Student: The target is a Spore coat protein U domain-containing protein from Chitinophagaceae.

Target sequence: MKKILFAALALAGTFQMAQANTLTINNLTNCTLRCGISYYGDVMVPPGLSTYTSTPGNDISSLKLEFLAVNGSYLQLVSGITPSYSSGAGMPSPVCPTPMGYLTLSWAQASPTANATMIIF

Starting nanobody: EVQLVESGGGLVQAGGSLRLSCAASGSDIIRADSRWYRQAPGKQRELVASIFLGGYTNYVDSVKGRFTISRDNAENTLYLQMNSLKPEDTAVYYCWDFIFGPDSRAYWGQGTQVTVSS

Here is the predicted structure of the unmutated complex.
């Protein structure tokens, strides 16, 4: 039985450094969108795929989307592990047209340290 | 501008309890992730506890079962309930938040002293 070898490896130090995680955003709109990403900061997210990597020990688990609405206000949607679904239905429409007339965020992440995927539509 | 202000520190006997508070000022902010750190004399600042957007929590092993991190969104305040305090818990305690606001970034409080006498 190799239990002693595993215990010795666990005691031999910090072989496992804190790992960064990634957020992959698939922006299915034709709009470039301003987002705040936890630990990462503010970015402009163009249509299509974008990937953001955290620093070790500061894993990404949430995002705020900010948009200019037709009523002149800046409005916000927030998503992450919780809430994993965030809809702008019923809010004033974004100035940048989208197929639905509102924005939706859908977040998938297995744990706070796992890689995350988000779709904007 | 966002400011974080800790309170609730002080001198307490071993076995006692304290509740630290960290109020965040500012409008149109969202506290995404919040943390308590501590720094004992001559040591590096260390993470004590985290609370994430959505409410899940993590703790360093030395405080599990004794400390509880929580957040009151209505009062915009982060808490650390510290029970069964030990002299080894003596440190300056700092709150830290990643905040979605006009800029999305991290903020530190100025710290509050906790001293646990034997």
């Amino acid at each position: 039985m190799k239990k002693i070898l595993f215990a010795a490896l666990a005691l031999a130090g910090t072989f496992q450094m804190a790992q960064a995680n990634t957020l992959t955003i698939n922006n299915l709109t034709n709009c470039t969108l301003r987002c705040g990403i936890s630990y990462y900061g503010d970015v402009m997210v163009p249509p299509g795929l974008s990937t953001y990597t955290s620093t070790p020990g500061n894993d990404i688990s949430s995002l705020k989307l900010e948009f200019l609405a037709v009523n002149g206000s800046y409005l916000q949607l927030v998503s992450g592990i919780t809430p994993s679904y965030s809809s702008g239905a019923g809010m004033p429409s974004p100035v940048c047209p989208t197929p639905m007339g509102y924005l939706t965020l859908s977040w998938a992440q297995a744990s706070p340290t796992a890689n995350a995927t988000m779709i904007i539509f | 501008e966002v400011q974080l202000v800790e309170s609730g520190g002080g001198l307490v006997q071993a076995g006692g309890s304290l509740r630290l508070s960290c109020a965040a000022s500012g409008s149109d902010i969202i506290r995404a992730d919040s943390r308590w750190y501590r720094q004992a004399p001559g040591k590096q600042r260390e993470l004590v506890a985290s609370i994430f957007l959505g409410g899940y929590t993590n703790y360093v092993d030395s405080v599990k079962g004794r400390f509880t991190i929580s957040r009151d969104n209505a009062e915009n305040t982060l808490y650390l309930q510290m029970n069964s305090l030990k002299p080894e818990d003596t440190a300056v305690y700092y709150c830290w938040d990643f905040i979605f606001g006009p800029d999305s970034r991290a903020y530190w409080g100025q710290g509050t002293q906790v001293t646990v006498s034997s």

Tutor: Every structure and outcome here is a computer prediction rather than a measurement.

Student: Numbering sequentially along each chain, the first trial is S104G in the binder's CDR3. S104 rests against target G41 and hydrogen-bonds to D42 through both backbone and side chain. What happens?

Tutor: The modelled interface deteriorates sharply, leaving no reliable pose. Glycine removes the hydroxyl and probably loosens the backbone that meets target D42.

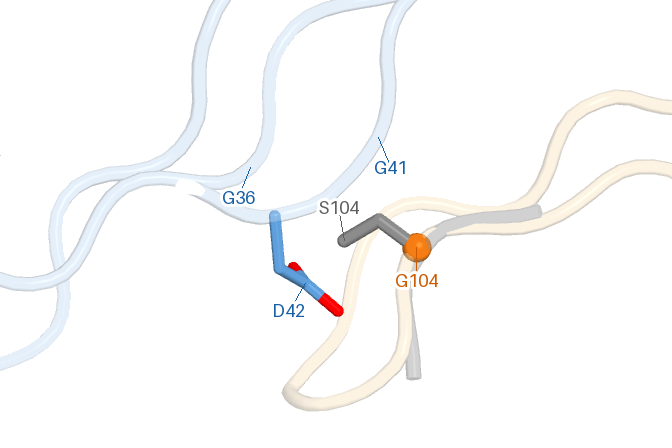
S104G is laid onto the earlier pose, with the old side chain gray, the new residue orange, and target G36, G41 and D42 blue. Here and below, any dashes link polar atoms that lie close in one sampled model; some don't hold up in repeat predictions, and the text doesn't count them.

Student: What about S104T with D33V? In CDR1, D33 lies against target Y39 and hydrogen-bonds to it.

Tutor: The pair is predicted to be very damaging. T104 keeps serine's contacts and adds target G36, but V33 touches Y39 without a hydrogen bond. Binder F98 also loses target I37, and binder P102 its backbone bond to target R34. The missing polar group or threonine's extra methyl could be responsible.

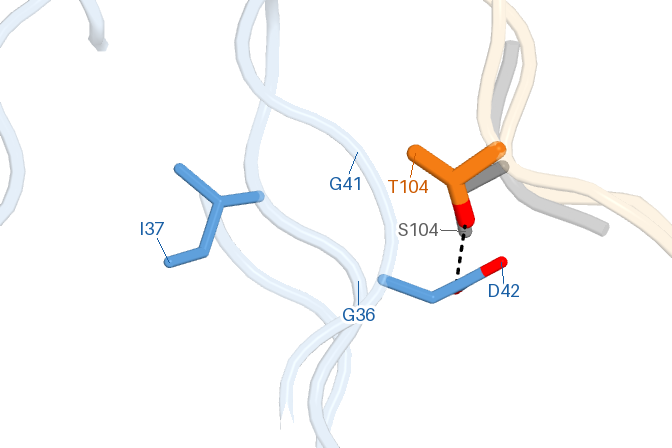
S104T is shown with target G36, I37, G41 and D42.

Student: In CDR2, F52 only grazes target Y39 and S61. How does F52L fare?

Tutor: It scores above the start and becomes the best design so far. L52 settles against target P112, although binder L53 loses target S62 and binder P102 its bond to R34. Leucine may fit this spot more easily than a rigid ring.

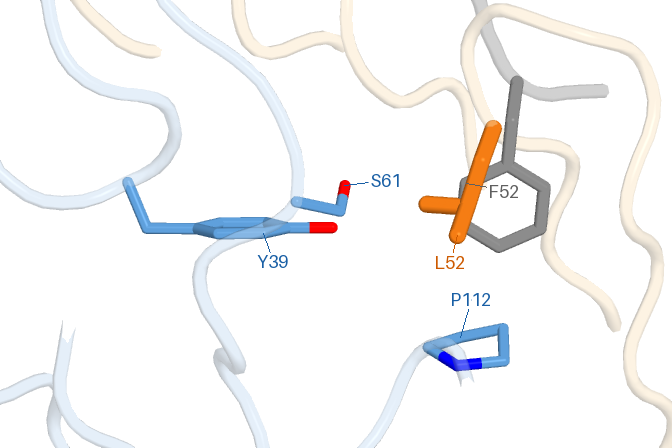
F52L is shown with target Y39, S61 and P112.

Student: Next is D103S with S104G. Binder D103 sits near the like-charged target D42, which S104 bonds to.

Tutor: Together they are predicted to be strongly deleterious, and the binder cannot be placed with confidence. S104G does this alone, so any relief of repulsion apparently cannot compensate.

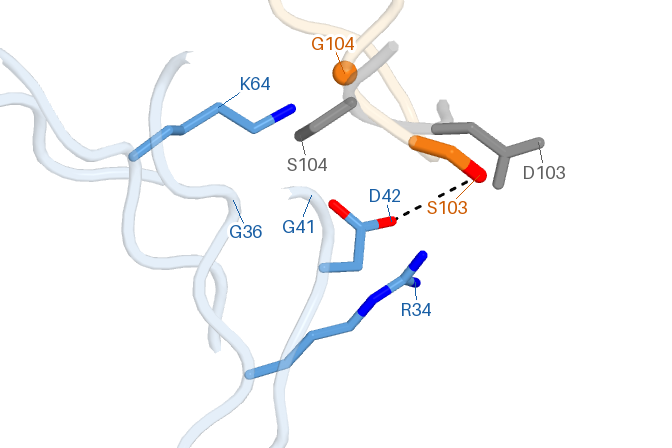
D103S and S104G appear with target R34, G41, D42 and K64.

Student: And R35V? In CDR1, R35 leans on target Y39 and hydrogen-bonds to both Y39 and N58.

Tutor: It scores far below the best design so far, with no dependable pose. Valine is short and nonpolar, so it probably cannot bridge those residues.

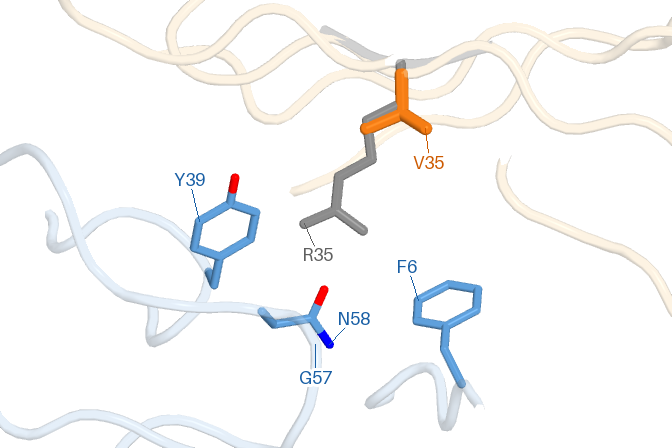
R35V is laid onto the earlier pose near target Y39, G57 and N58.

Student: What if R35Y replaces that arginine, together with I30P? Binder I30 lightly brushes target Q76 and V78.

Tutor: The modelled interface deteriorates badly, and the placement is uncertain. Tyrosine may not reproduce arginine's bonding geometry, and proline may distort CDR1, but their effects cannot be separated.

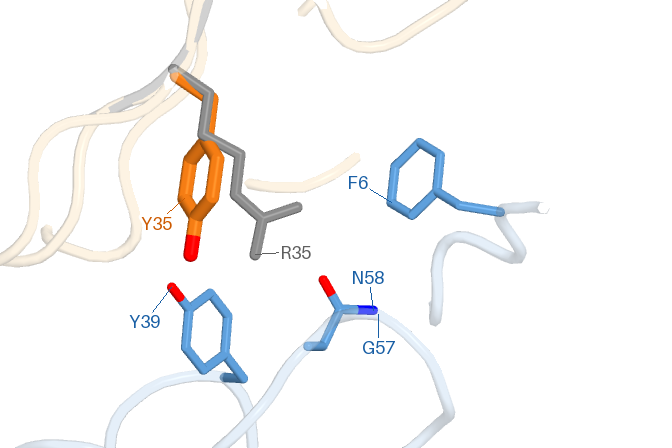
R35Y is overlaid on the earlier pose beside target Y39, G57 and N58.

Student: R31, also in CDR1, has no lasting contact with the target. What does R31I do?

Tutor: It is predicted to be beneficial and is carried forward with L52. I31 makes no persistent contact either, though binder L53 regains target S62. The contacts do not really explain the gain; an effect on loop shape is possible.

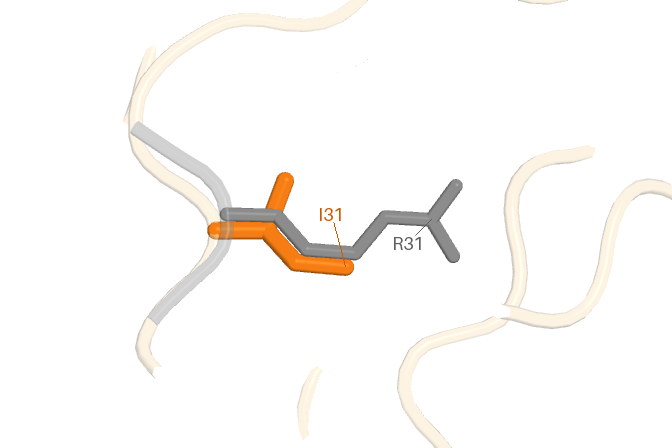
R31I is shown with no target residue close enough to draw.

Student: How about L52P with G101Y? Binder L52 rests on target P112, and the backbone of G101 in CDR3 hydrogen-bonds to target K64.

Tutor: That combination is predicted to be very harmful, and no convincing pose emerges. Proline could disrupt the CDR2 backbone, or tyrosine could crowd a turn that needs glycine.

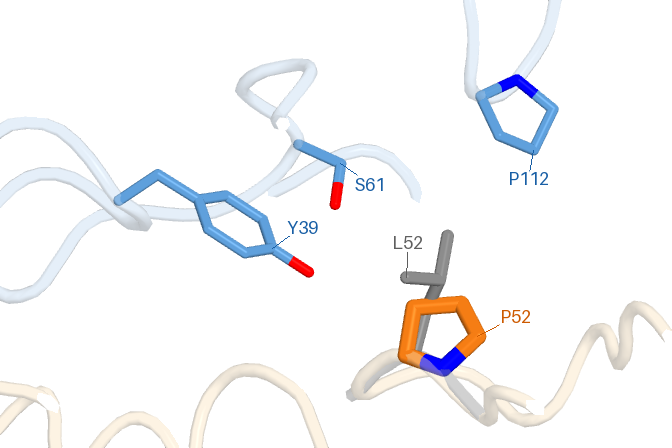
L52P is laid onto the earlier pose with target Y39, S61 and P112.

Student: Then L52T with G54M, replacing the leucine on target P112 and a CDR2 glycine that skims target T82?

Tutor: This scores far below the best design so far and gives no trustworthy pose. Threonine may lose packing, or methionine may strain the loop; this trial alone cannot say which.

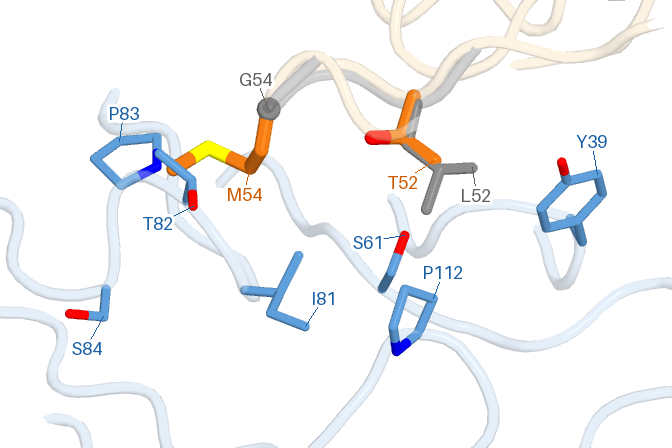
L52T and G54M are overlaid on the earlier pose near target S61, I81, T82 and P112.

Student: What of D33Y with F100H? D33 bonds to target Y39, while F100 in CDR3 nestles among target G36, I37, S38, S62, L63 and K64.

Tutor: The pair is predicted to be severely damaging, with no settled pose. Histidine may be too polar for phenylalanine's niche, and tyrosine too bulky beside target Y39. Either could suffice.

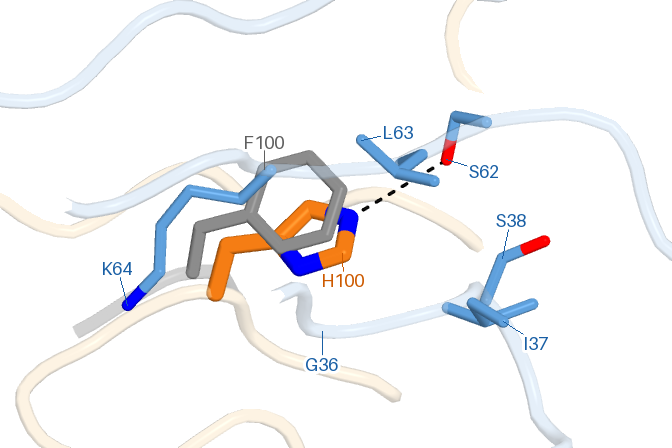
F100H is shown among target G36, I37, S38, S62, L63 and K64.

Student: And L52T with D103K, changing the leucine on target P112 and the aspartate near target D42?

Tutor: The modelled interface improves, and both edits join I31 in the best design so far. T52 only grazes target S61 and P112, and K103 only brushes D42. Removing repulsion is a plausible reason, though neither edit is isolated. G54M now looks the likelier culprit in the earlier pairing.

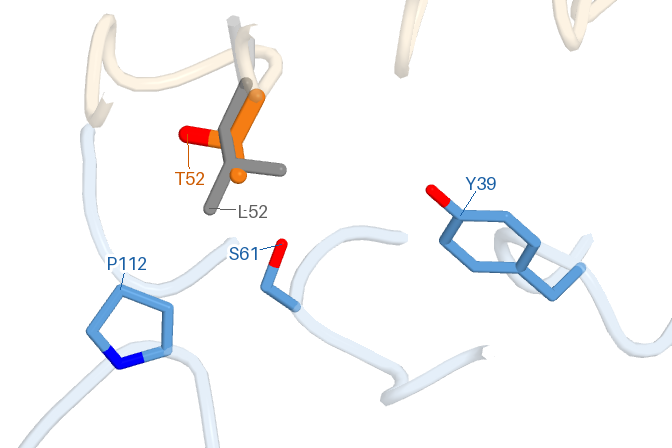
L52T appears with target Y39, S61 and P112.

Student: From that light contact with target S61 and P112, where does T52Y lead?

Tutor: It scores below the threonine design, so T52 stays. Y52 does lie against target P112, so that contact alone seems insufficient. Together with F52L, this suggests aromatic rings fit poorly here.

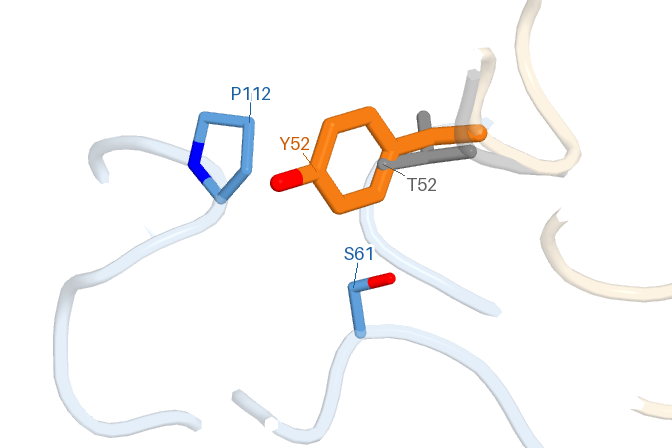
T52Y is shown beside target S61 and P112.

Student: Binder K103 just reaches target D42. What about K103R?

Tutor: It is predicted to be neutral, and K103 stays. Arginine touches D42 just as lightly, which fits the idea that charge matters more here than a particular contact.

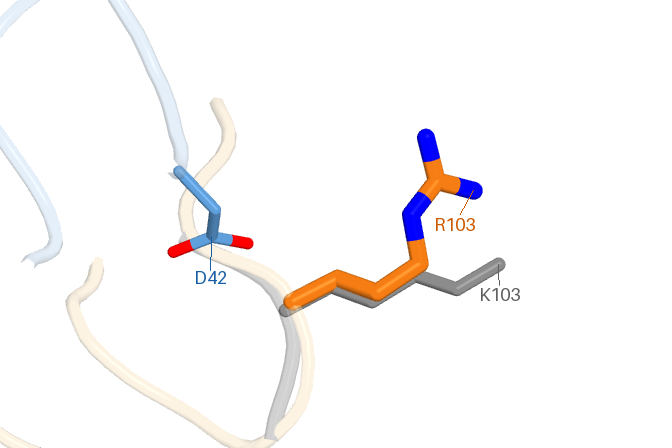
K103R is shown with target D42.

Student: How does D33F fare, replacing the aspartate that touches and bonds to target Y39?

Tutor: The modelled interface deteriorates greatly. F33 still meets Y39 but loses the hydrogen bond, and binder S104 slips off target G41. This single edit suggests that a small polar partner matters here, consistent with the trials containing D33V and D33Y.

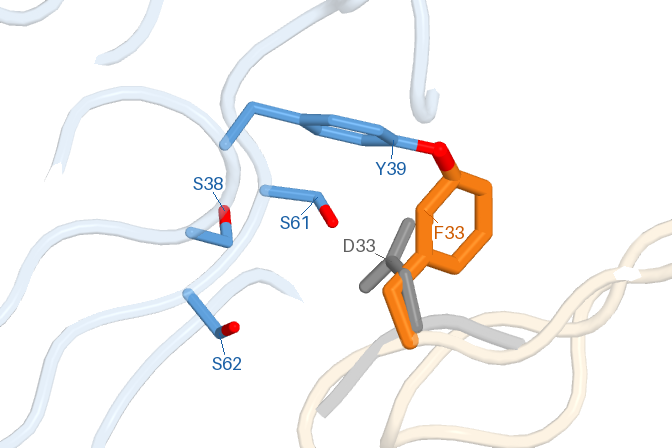
D33F appears with target S38, Y39, S61 and S62.

Student: In CDR3, F98 covers target I37, S38 and Y39. What does F98L do?

Tutor: It is predicted to be harmful. L98 keeps S38 and Y39, but both it and binder F100 lose target I37, and binder S104 loses target G41. The larger ring probably helps seat its neighbours.

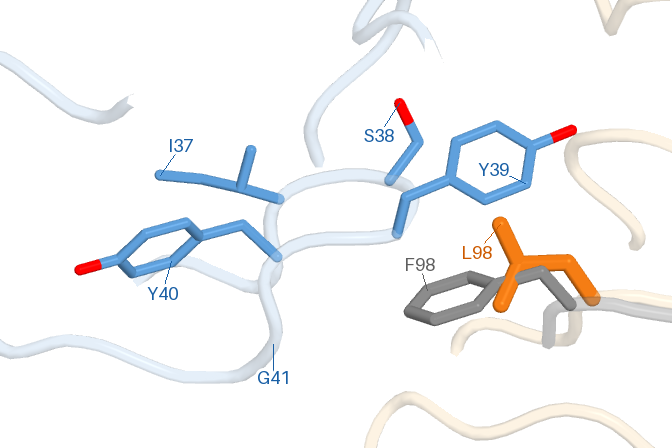
F98L is shown with target I37, S38, Y39 and G41.

Student: And F100W, in the niche between target G36 to S38 and S62 to K64?

Tutor: It scores far below the best design so far. W100 gains a hydrogen bond to the backbone of target G36 and reaches V78, but both it and binder F98 lose target I37. Binder D33 and R35 also lose their hydrogen bonds to Y39. The bulkier ring probably shifts the binder, costing more than it adds.

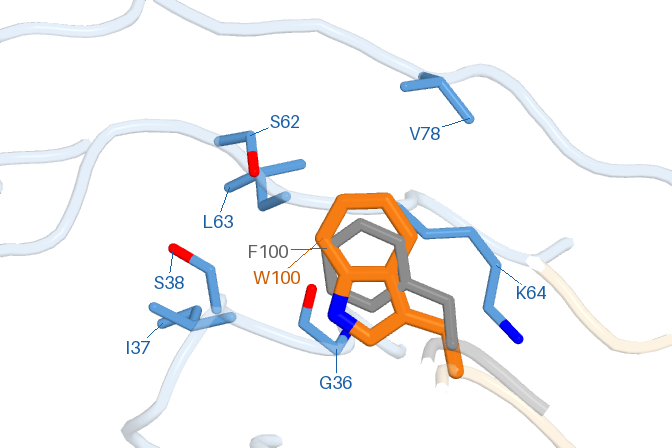
F100W is shown among target G36, I37, S62, K64 and V78.

Student: P102 in CDR3 now only skims target R34 and D42. What about P102V?

Tutor: It is predicted to be tolerated, with no real change, so P102 stays. Valine just grazes target D42, suggesting this side chain contributes little.

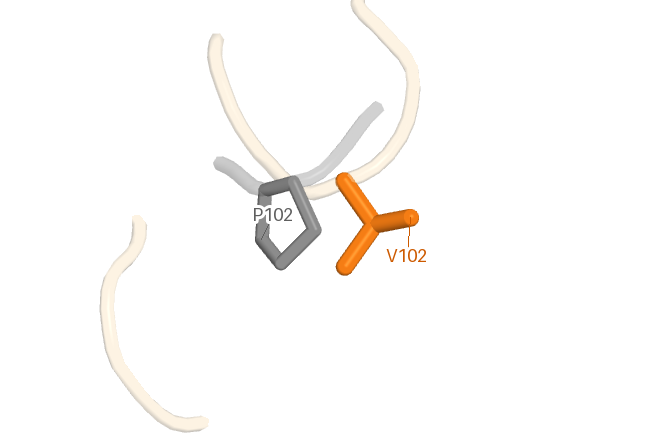
P102V is shown with no target residue near enough to draw.

Student: Which design is best overall?

Tutor: The one carrying R31I, F52T and D103K. It scores far above the start, and its interface is predicted with confidence.

Final sequence: EVQLVESGGGLVQAGGSLRLSCAASGSDIIIADSRWYRQAPGKQRELVASITLGGYTNYVDSVKGRFTISRDNAENTLYLQMNSLKPEDTAVYYCWDFIFGPKSRAYWGQGTQVTVSS

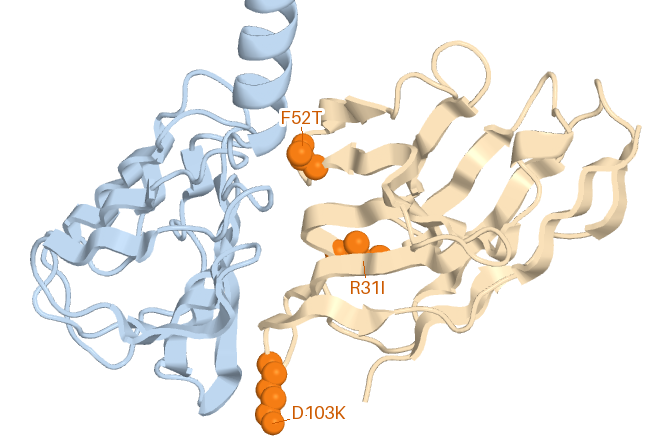
The whole final complex shows the target pale blue, the binder pale orange, and side chains that differ from the start as orange spheres.

Student: What does this target want from a binder?

Tutor: The predictions favor surrounding target Y39 with hydrogen bonds from binder D33 and R35 and aromatic packing from W96 and F98. They favor phenylalanine at binder position 100, serine at 104 bonding to target D42, and possibly glycine at 101 against target K64. Binder L53 and Y56 add packing, though they and W96 go untested.

Around that core, the predictions lean toward isoleucine at 31, leucine or threonine rather than an aromatic ring at 52, and lysine or arginine at 103. They disfavor removing the polar groups at 33, 35 or 104, shrinking F98 or enlarging F100, and probably also placing an acidic side chain beside target D42.